# Side-chain swaps in a helical minibinder against a hydrogenase maturation protease

An arginine on one of the target's helices was the most distinctive residue of the site, offering both a positive charge for pairing and a long stem for packing. The site also held a pair of helical glutamates, several hydrophobic side chains and a loop rich in aromatic residues and serines. The target was a hydrogenase maturation protease from Bacteroidota, and the starting binder was a 72-residue miniprotein that met it with two helices. All structures were modelled, and every statement about binding is a prediction drawn from those models, with nothing measured.

Target sequence: MSGQKLNKLIIGIGNEGRGDDGLGWRFAEKMEAVFSDVFDVEYRYQLQVEDAELVSQYDFVVFADATVEIFDKGFEFSPCKLTGEYFFSSHTQSPEAVMYLSKRLYKKLPEAFIMRICGNEWEMGIGLSLQASKSLEKAIAYFEKYVINF

Starting binder: SEEKEEAIERDLMIIFQLLMLIGAIEQKIKDAEEMDSSDEVEREKERFKKILELLQTALAEEREQYIRRLQQ

Computed backbone of the complex, before any changes:
Amino acid sequence: MSGQKLNKLIIGIGNEGRGDDGLGWRFAEKMEAVFSDVFDVEYRYQLQVEDAELVSQYDFVVFADATVEIFDKGFEFSPCKLTGEYFFSSHTQSPEAVMYLSKRLYKKLPEAFIMRICGNEWEMGIGLSLQASKSLEKAIAYFEKYVINF
Amino acid sequence: SEEKEEAIERDLMIIFQLLMLIGAIEQKIKDAEEMDSSDEVEREKERFKKILELLQTALAEEREQYIRRLQQ
């Protein structure tokens, strides 16, 4: 079983115990429940250097995460661009850093995108705010309509 | 030139980042060595050791590029 991988990956990022910071995991859970025959799904509190090996095994990667930024539609789906000359932190890596390391260490650069979903409440506790739940529904609808067949 | 100086600064920043990542992976290996042995722990140690080798190779490549730029 472990040798049978799909060619597309979704990584949900965040902390379910911190309110809307669970949005990335909620997105990933929905994709896993409905599209497990299309995507492998992984969950992370934070990205690490070792995640570069994971993503290097795929042709297409989506990082799903909560954002404090405000978007009219409740989310933003955008390419994960290699931004340049340096990447940060010995502990936590951005999606861009992980993709740089995938290319640098494993010589593989998957197509990669970031699904950023607007969060509103970040206090301790499991559960999404009403506004975040609406943003999540919009992100899922967009992904199903425009992205699922990549 | 200004472009050369900028390229040298980028090389140094990447070298610094690789050194920091190498240190972080070395610490993960050390922490794993202090755990009770299991198939899972040994598999993780081997995974980190492979990552460390790849980072060390990347660092050597960046140092070589840096030296070449200094010599131009």

On the binder's first helix, R10, M13, I14, Q17, M20 and A24 followed the target loop from E85 to S90. Binder L21 and I25 rested against target V49, and binder K28 paired with target E50. On the second helix, R47, F48 and I51 gathered around target E50, L54 and L55 covered target L105, and A58, E61 and E62 engaged the arginine, target R104. Each variant was built on and compared with the template, meaning the best design at that point.

## R10Q

The R10Q swap was predicted to be tolerated, with no real change from the starting design. On the first helix, R10 had lain against target E85 and formed a salt bridge with it, whereas the shorter, neutral glutamine only grazed target G84. The ion pair therefore seemed to contribute little, as is common when charged groups are already well solvated by water. The template kept R10.

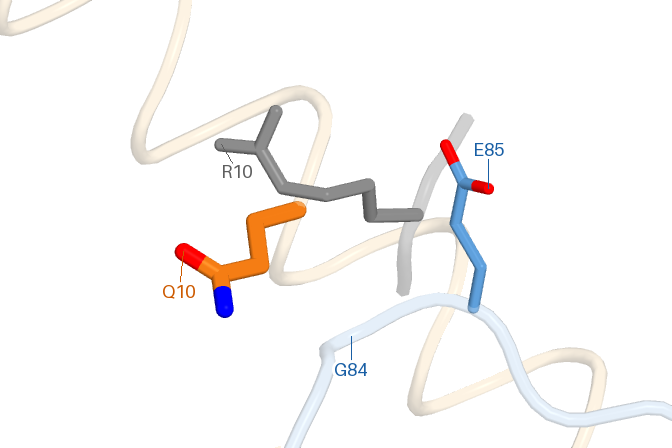
R10Q beside target G84 and E85, with the old side chain in gray, the new one in orange and target residues in blue. Each close-up shows one of several predicted models, with close polar atoms joined by dashes; the discussion ignores those that don't recur across predictions.

## M13N

Replacing M13 with asparagine, one turn further along the helix, was predicted to be advantageous. The methionine had rested on target Y86, while N13 made only glancing contact with target E85 and Y86. Elsewhere, binder Q17 gained a hydrogen bond to the backbone of target F88, and binder K28 lost its salt bridge to target E50. A smaller residue may have let the loop settle more comfortably against the helix, since the asparagine's own contacts did not explain the gain. M13N became the template.

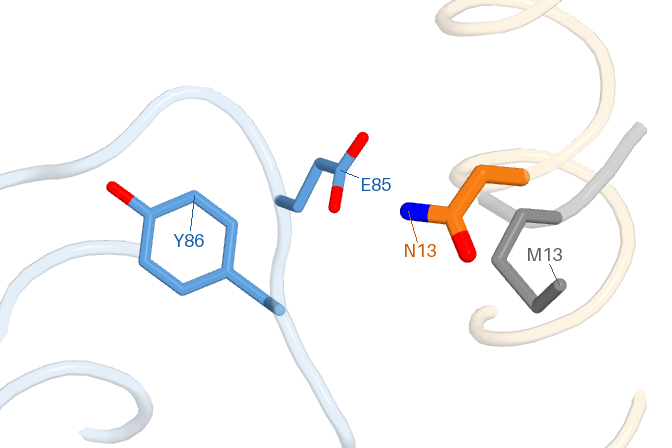
M13N next to target loop residues E85 and Y86.

## A58T/E61Q

Together, A58T and E61Q on the second helix were predicted to be tolerated, without benefit. T58 still leaned on target R104 but lacked the backbone hydrogen bond that A58 had made to it, and Q61 replaced a salt bridge to the same arginine with a hydrogen bond. Binder E62 stopped packing against R104, while binder I14 picked up target Y86 and Y100. These gains and losses may have cancelled, although neither swap was tested alone. Neither was carried forward.

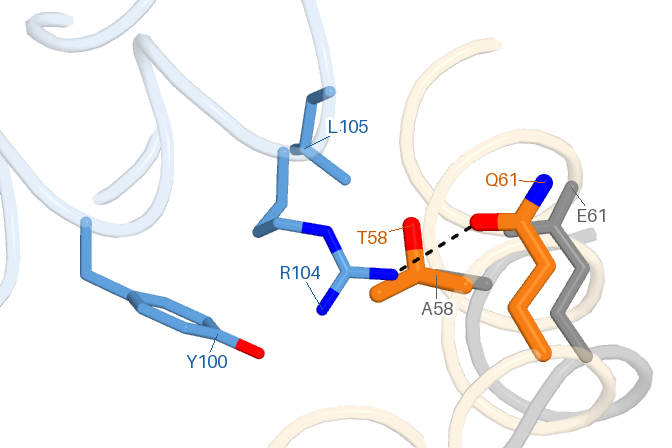
A58T/E61Q with target Y100, R104 and L105.

## I51R

I51R was predicted to be strongly damaging. The isoleucine, on the second helix, had sat against target E50. The arginine formed a salt bridge with that glutamate and also spread over target Q48 and V49, but the binder's pose shifted. Binder L21 left target V49 and L101 for S89, and binder Q17 lost its hydrogen bond to the target F88 backbone. New contacts from binder I14 and K28 did not compensate. The long, charged side chain probably disturbed the surrounding fit by more than its ion pair was worth, and I51 stayed.

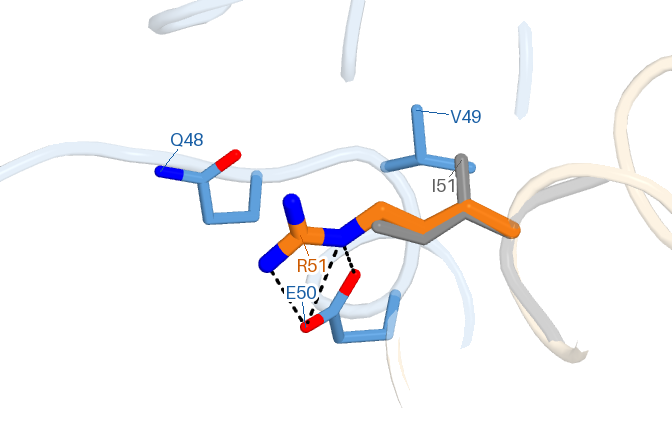
I51R with target Q48, V49 and E50, the old binder superimposed on the new pose.

## L21A

Trimming L21 to alanine was predicted to be advantageous. From the middle of the first helix, the leucine had reached target V49, F88 and L101, of which the alanine retained only V49. Binder M20 now lay against target F88, binder I14 met target Y100, and binder K28 formed a hydrogen bond with target Q48. In exchange, the binder gave up the hydrogen bond from Q17 to target F88, along with the packing of A24 on target S90 and of E62 on target R104.

Alanine favors helices and takes little room, so it plausibly allowed its neighbors to seat better. The template now carried M13N/L21A.

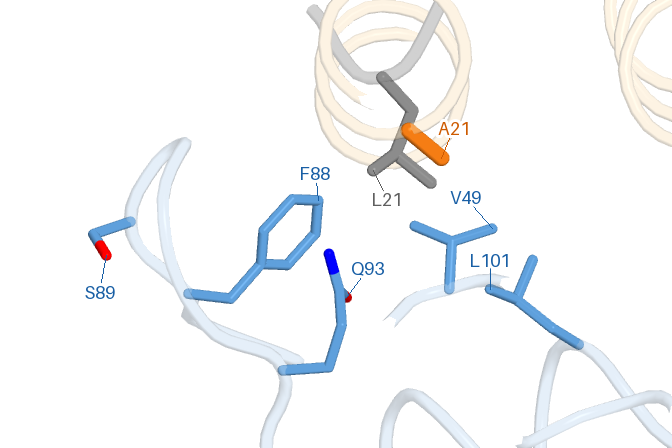
L21A among target V49, F88, S89, Q93 and L101.

## A58Y

A tyrosine in place of A58 was predicted to be severely damaging. The alanine had fitted against target R104 and bonded to it through the backbone. Y58 made hydrogen bonds to target Y100 and R104 and pressed against R104 and L105. Meanwhile, binder I14 lost target Y100, and binder Q17 moved from target Y86 to F87. Because threonine had been tolerated here as part of a double swap, the likeliest problem was the much greater bulk of the ring, which may have displaced the first helix. The swap was dropped.

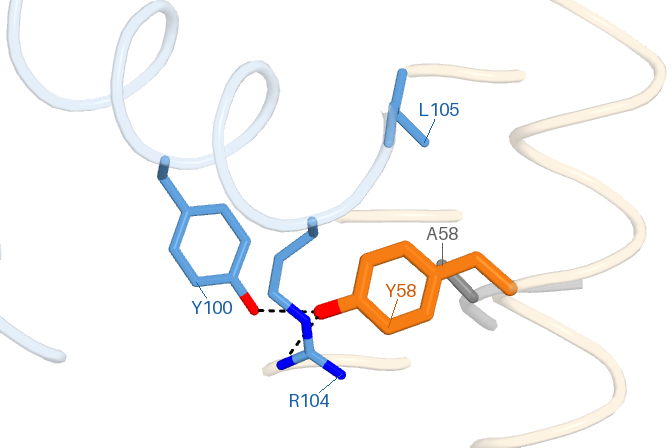
A58Y alongside target Y100, R104 and L105.

## E53A

The binder's E53A swap was predicted to be tolerated and essentially neutral. This second-helix glutamate, distinct from the target's own E53, had no lasting contact with the target, and neither did the alanine. Its charge appeared unimportant to the interface, and the template was unchanged.

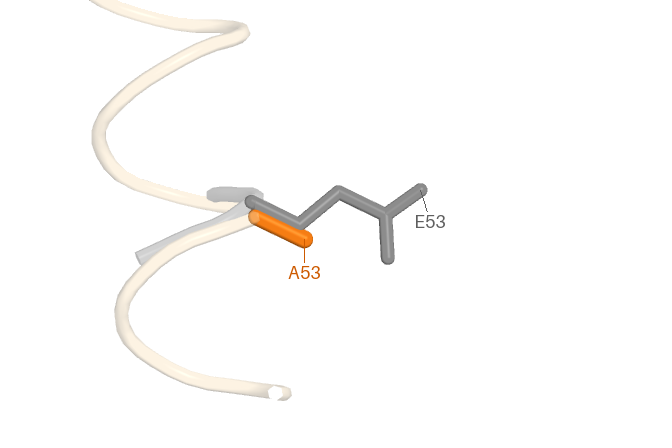
E53A on the binder, with no target residue near enough to draw.

## I8L

Near the start of the first helix, I8L was predicted to be tolerated, leaving the design about level with the template. Neither side chain engaged the target in a sustained way. An exchange between hydrophobic isomers outside the interface would be expected to matter little, and I8 was retained.

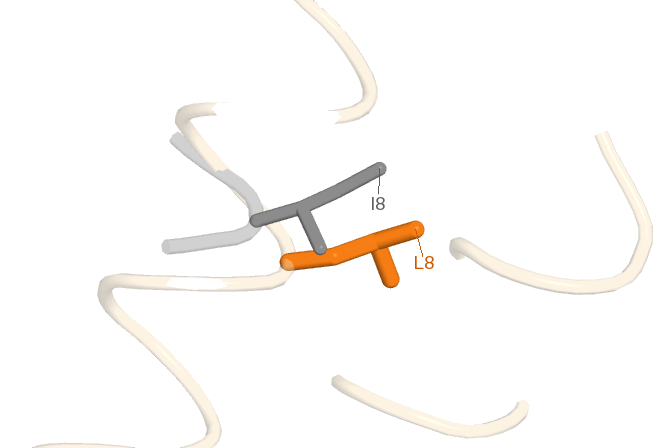
I8L, with no target residue within drawing range.

## I51K

Lysine at binder position 51 was predicted to be highly damaging. Whereas I51 had rested on target E50, the I51K variant could not be placed on the target with confidence, so no new contacts could be interpreted. Taken with I51R, the result suggested that this position suited a compact hydrophobic side chain better than a long cation, despite the acidic residue opposite. The template again kept isoleucine.

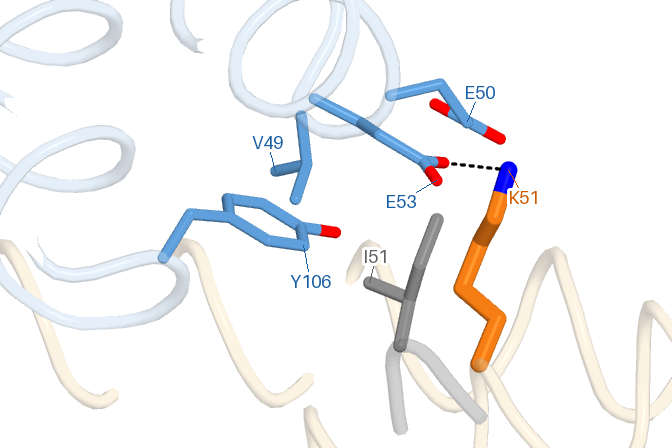
I51K with target V49, E50, E53 and Y106.

## E9Y/L18K

The first-helix pair E9Y/L18K was predicted to be strongly damaging. E9 had made no stable target contact, and L18 had only brushed target Y100 and L101. The variant yielded no reliable binding geometry. A lysine at position 18 might have brought charge too close to a hydrophobic patch, or unsettled the packing between the binder's helices, but its effect could not be separated from that of Y9. Both swaps were discarded.

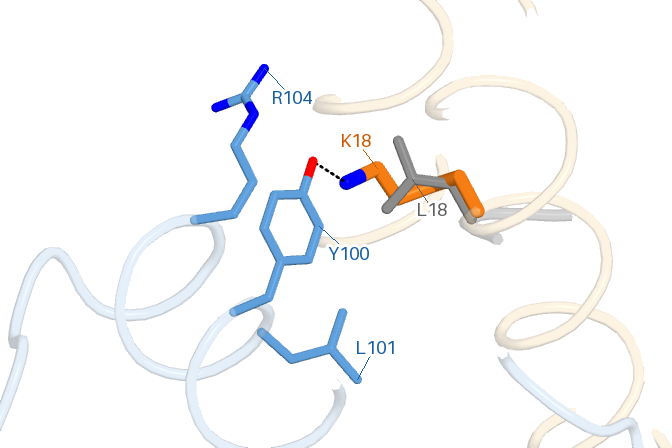
L18K near target Y100, L101 and R104.

## L18E/A24Y

Combining L18E with A24Y, also on the first helix, was predicted to be damaging by a wide margin. E18 exchanged the leucine's faint contact with target Y100 and L101 for a salt bridge to target R104. A24 had scarcely reached target V49 and S90, whereas Y24 covered target Q48, V49 and E50 and formed hydrogen bonds with Q48 and E50. Binder K28 lost its hold on Q48, and binder M20 came away from target F88.

The tyrosine may have crowded out K28, or the glutamate may have been costly in a hydrophobic setting. The pair did not distinguish these explanations, and it was not adopted.

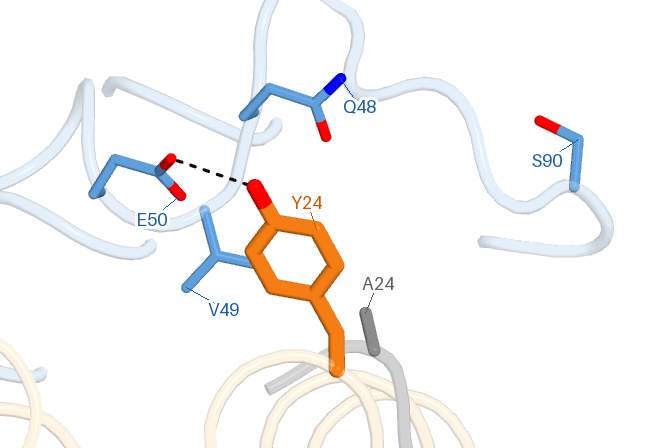
A24Y with target Q48, V49, E50 and S90.

## K50R

The conservative swap K50R, on the binder's second helix, was predicted to be tolerated, with no net effect. Neither residue held a steady contact with the target. Along the first helix, N13 met target F88 as M20 left it, and Q17 gained a hydrogen bond to the target F87 backbone. These arrangements of the loop contacts seemed roughly equivalent, and K50 remained.

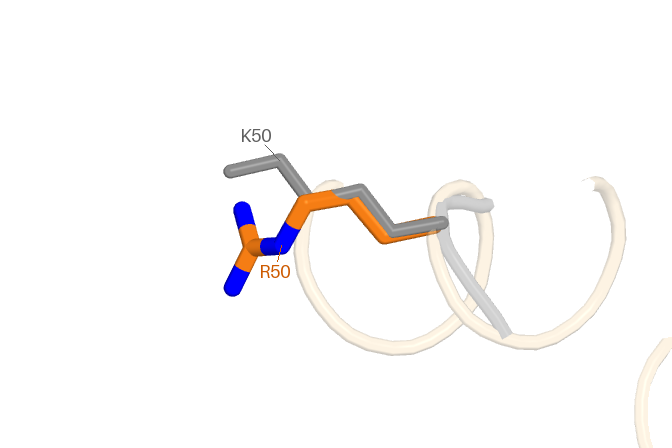
K50R on the binder, with no target residue close enough to appear.

## A24Q

A24Q was predicted to be tolerated but brought no improvement. The glutamine settled against target V49, which the alanine had only skimmed. Binder Q17 shifted from target Y86 to F87, and binder M20 lost target F88. Position 24 could apparently accept a larger, flexible side chain, though this did not establish whether a rigid tyrosine would fit. The template kept A24.

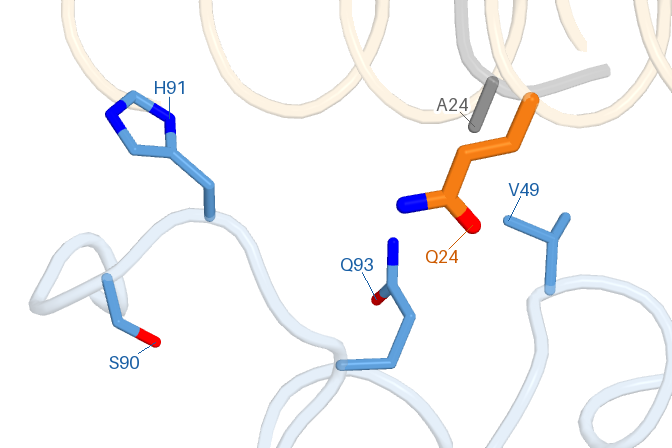
A24Q beside target V49, S90, H91 and Q93.

## Q17G/Q71A

The double swap Q17G/Q71A was predicted to be advantageous. On the first helix, Q17 had lain against target Y86 and F88, while glycine kept only a light touch on F88. Binder A24 also regained its packing against target S90. Position 71, at the end of the second helix, had no persistent target contact before or after.

Removing the side chain at 17 may have made room for the aromatic loop, and alanine at 71 may have supported its helix. Location made Q17G the likelier contributor, but no variant isolated it. Both swaps entered the template.

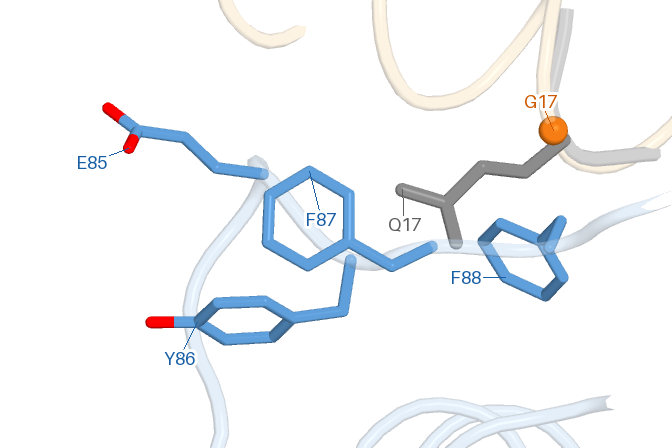
Q17G facing target E85, Y86, F87 and F88.

## D36P

In the loop joining the binder's helices, D36P was predicted to be tolerated, with little difference either way. Neither aspartate nor proline was in regular contact with the target. Proline restricts the backbone, which this loop seemed able to accommodate, but the swap was not carried forward.

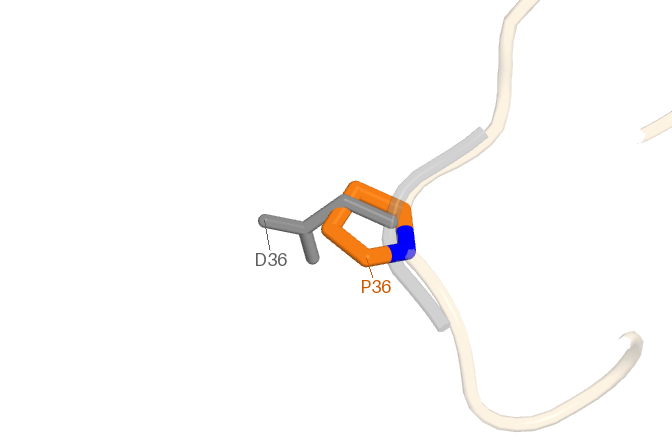
D36P in the binder's loop, with no target residue near enough to show.

## D31N

Removing a negative charge with D31N was predicted to be tolerated, on a par with the template. The position lay late in the first helix and formed no lasting target contact with either residue. Asparagine is close to aspartate in size and shape, so the interface probably sensed little change. D31 was kept.

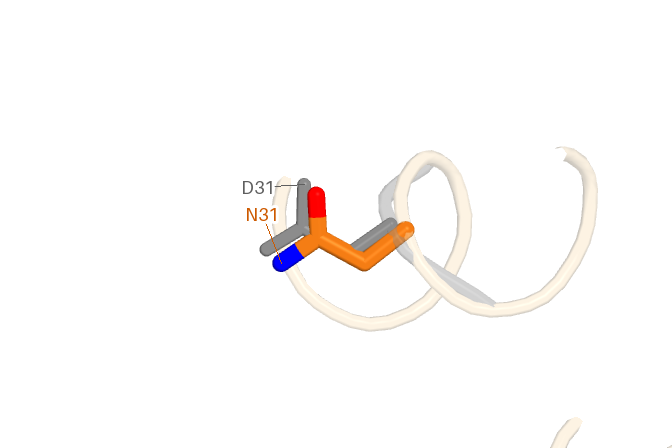
D31N, with no target residue close enough to be drawn.

## The resulting design

The best design carried M13N/Q17G/L21A/Q71A. It was predicted to bind far better than the starting design, and its interface was modelled with confidence.

Final binder: SEEKEEAIERDLNIIFGLLMAIGAIEQKIKDAEEMDSSDEVEREKERFKKILELLQTALAEEREQYIRRLAQ

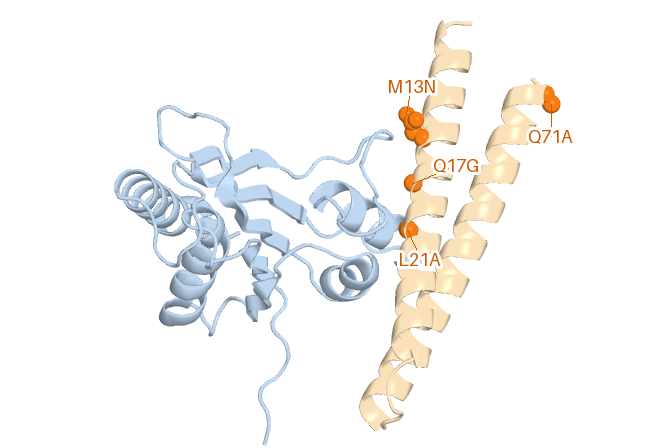
The whole final complex, with the target in pale blue, the binder in pale orange and the side chains that differ from the start as orange spheres.

## What the predictions favored

Along the binder's first helix, the predictions favored small residues at 13 and 21, and probably at 17, facing the target's aromatic loop and V49. Hydrophobic neighbors supplied the packing: I14 on target Y100, M20 on target F88, S89 and S90, A24 on target S90, and A21 and I25 on target V49.

The rest of the modelled interface combined nonpolar packing with complementary charge. Binder F48 and I51 lay against target E50, L54 and L55 covered target L105, and L54 also reached target Y106. The binder's basic K28 and R47 paired with target E50 and E53, respectively, while its acidic E61 and E62 paired with target R104 next to the small A58. Many of these positions were never varied, so their roles rested on the modelled contacts alone.

The predictions argued against long, positively charged residues at binder position 51 and a bulky ring at 58. Charge at 18 was also suspect, although it was only tested alongside other swaps. Single swaps outside the interface made little difference, and several variants that added salt bridges or hydrogen bonds fared much worse. Overall, the predictions favored a binder that left room for the target loop, kept a compact hydrophobic residue at 51 and placed a small residue against target R104.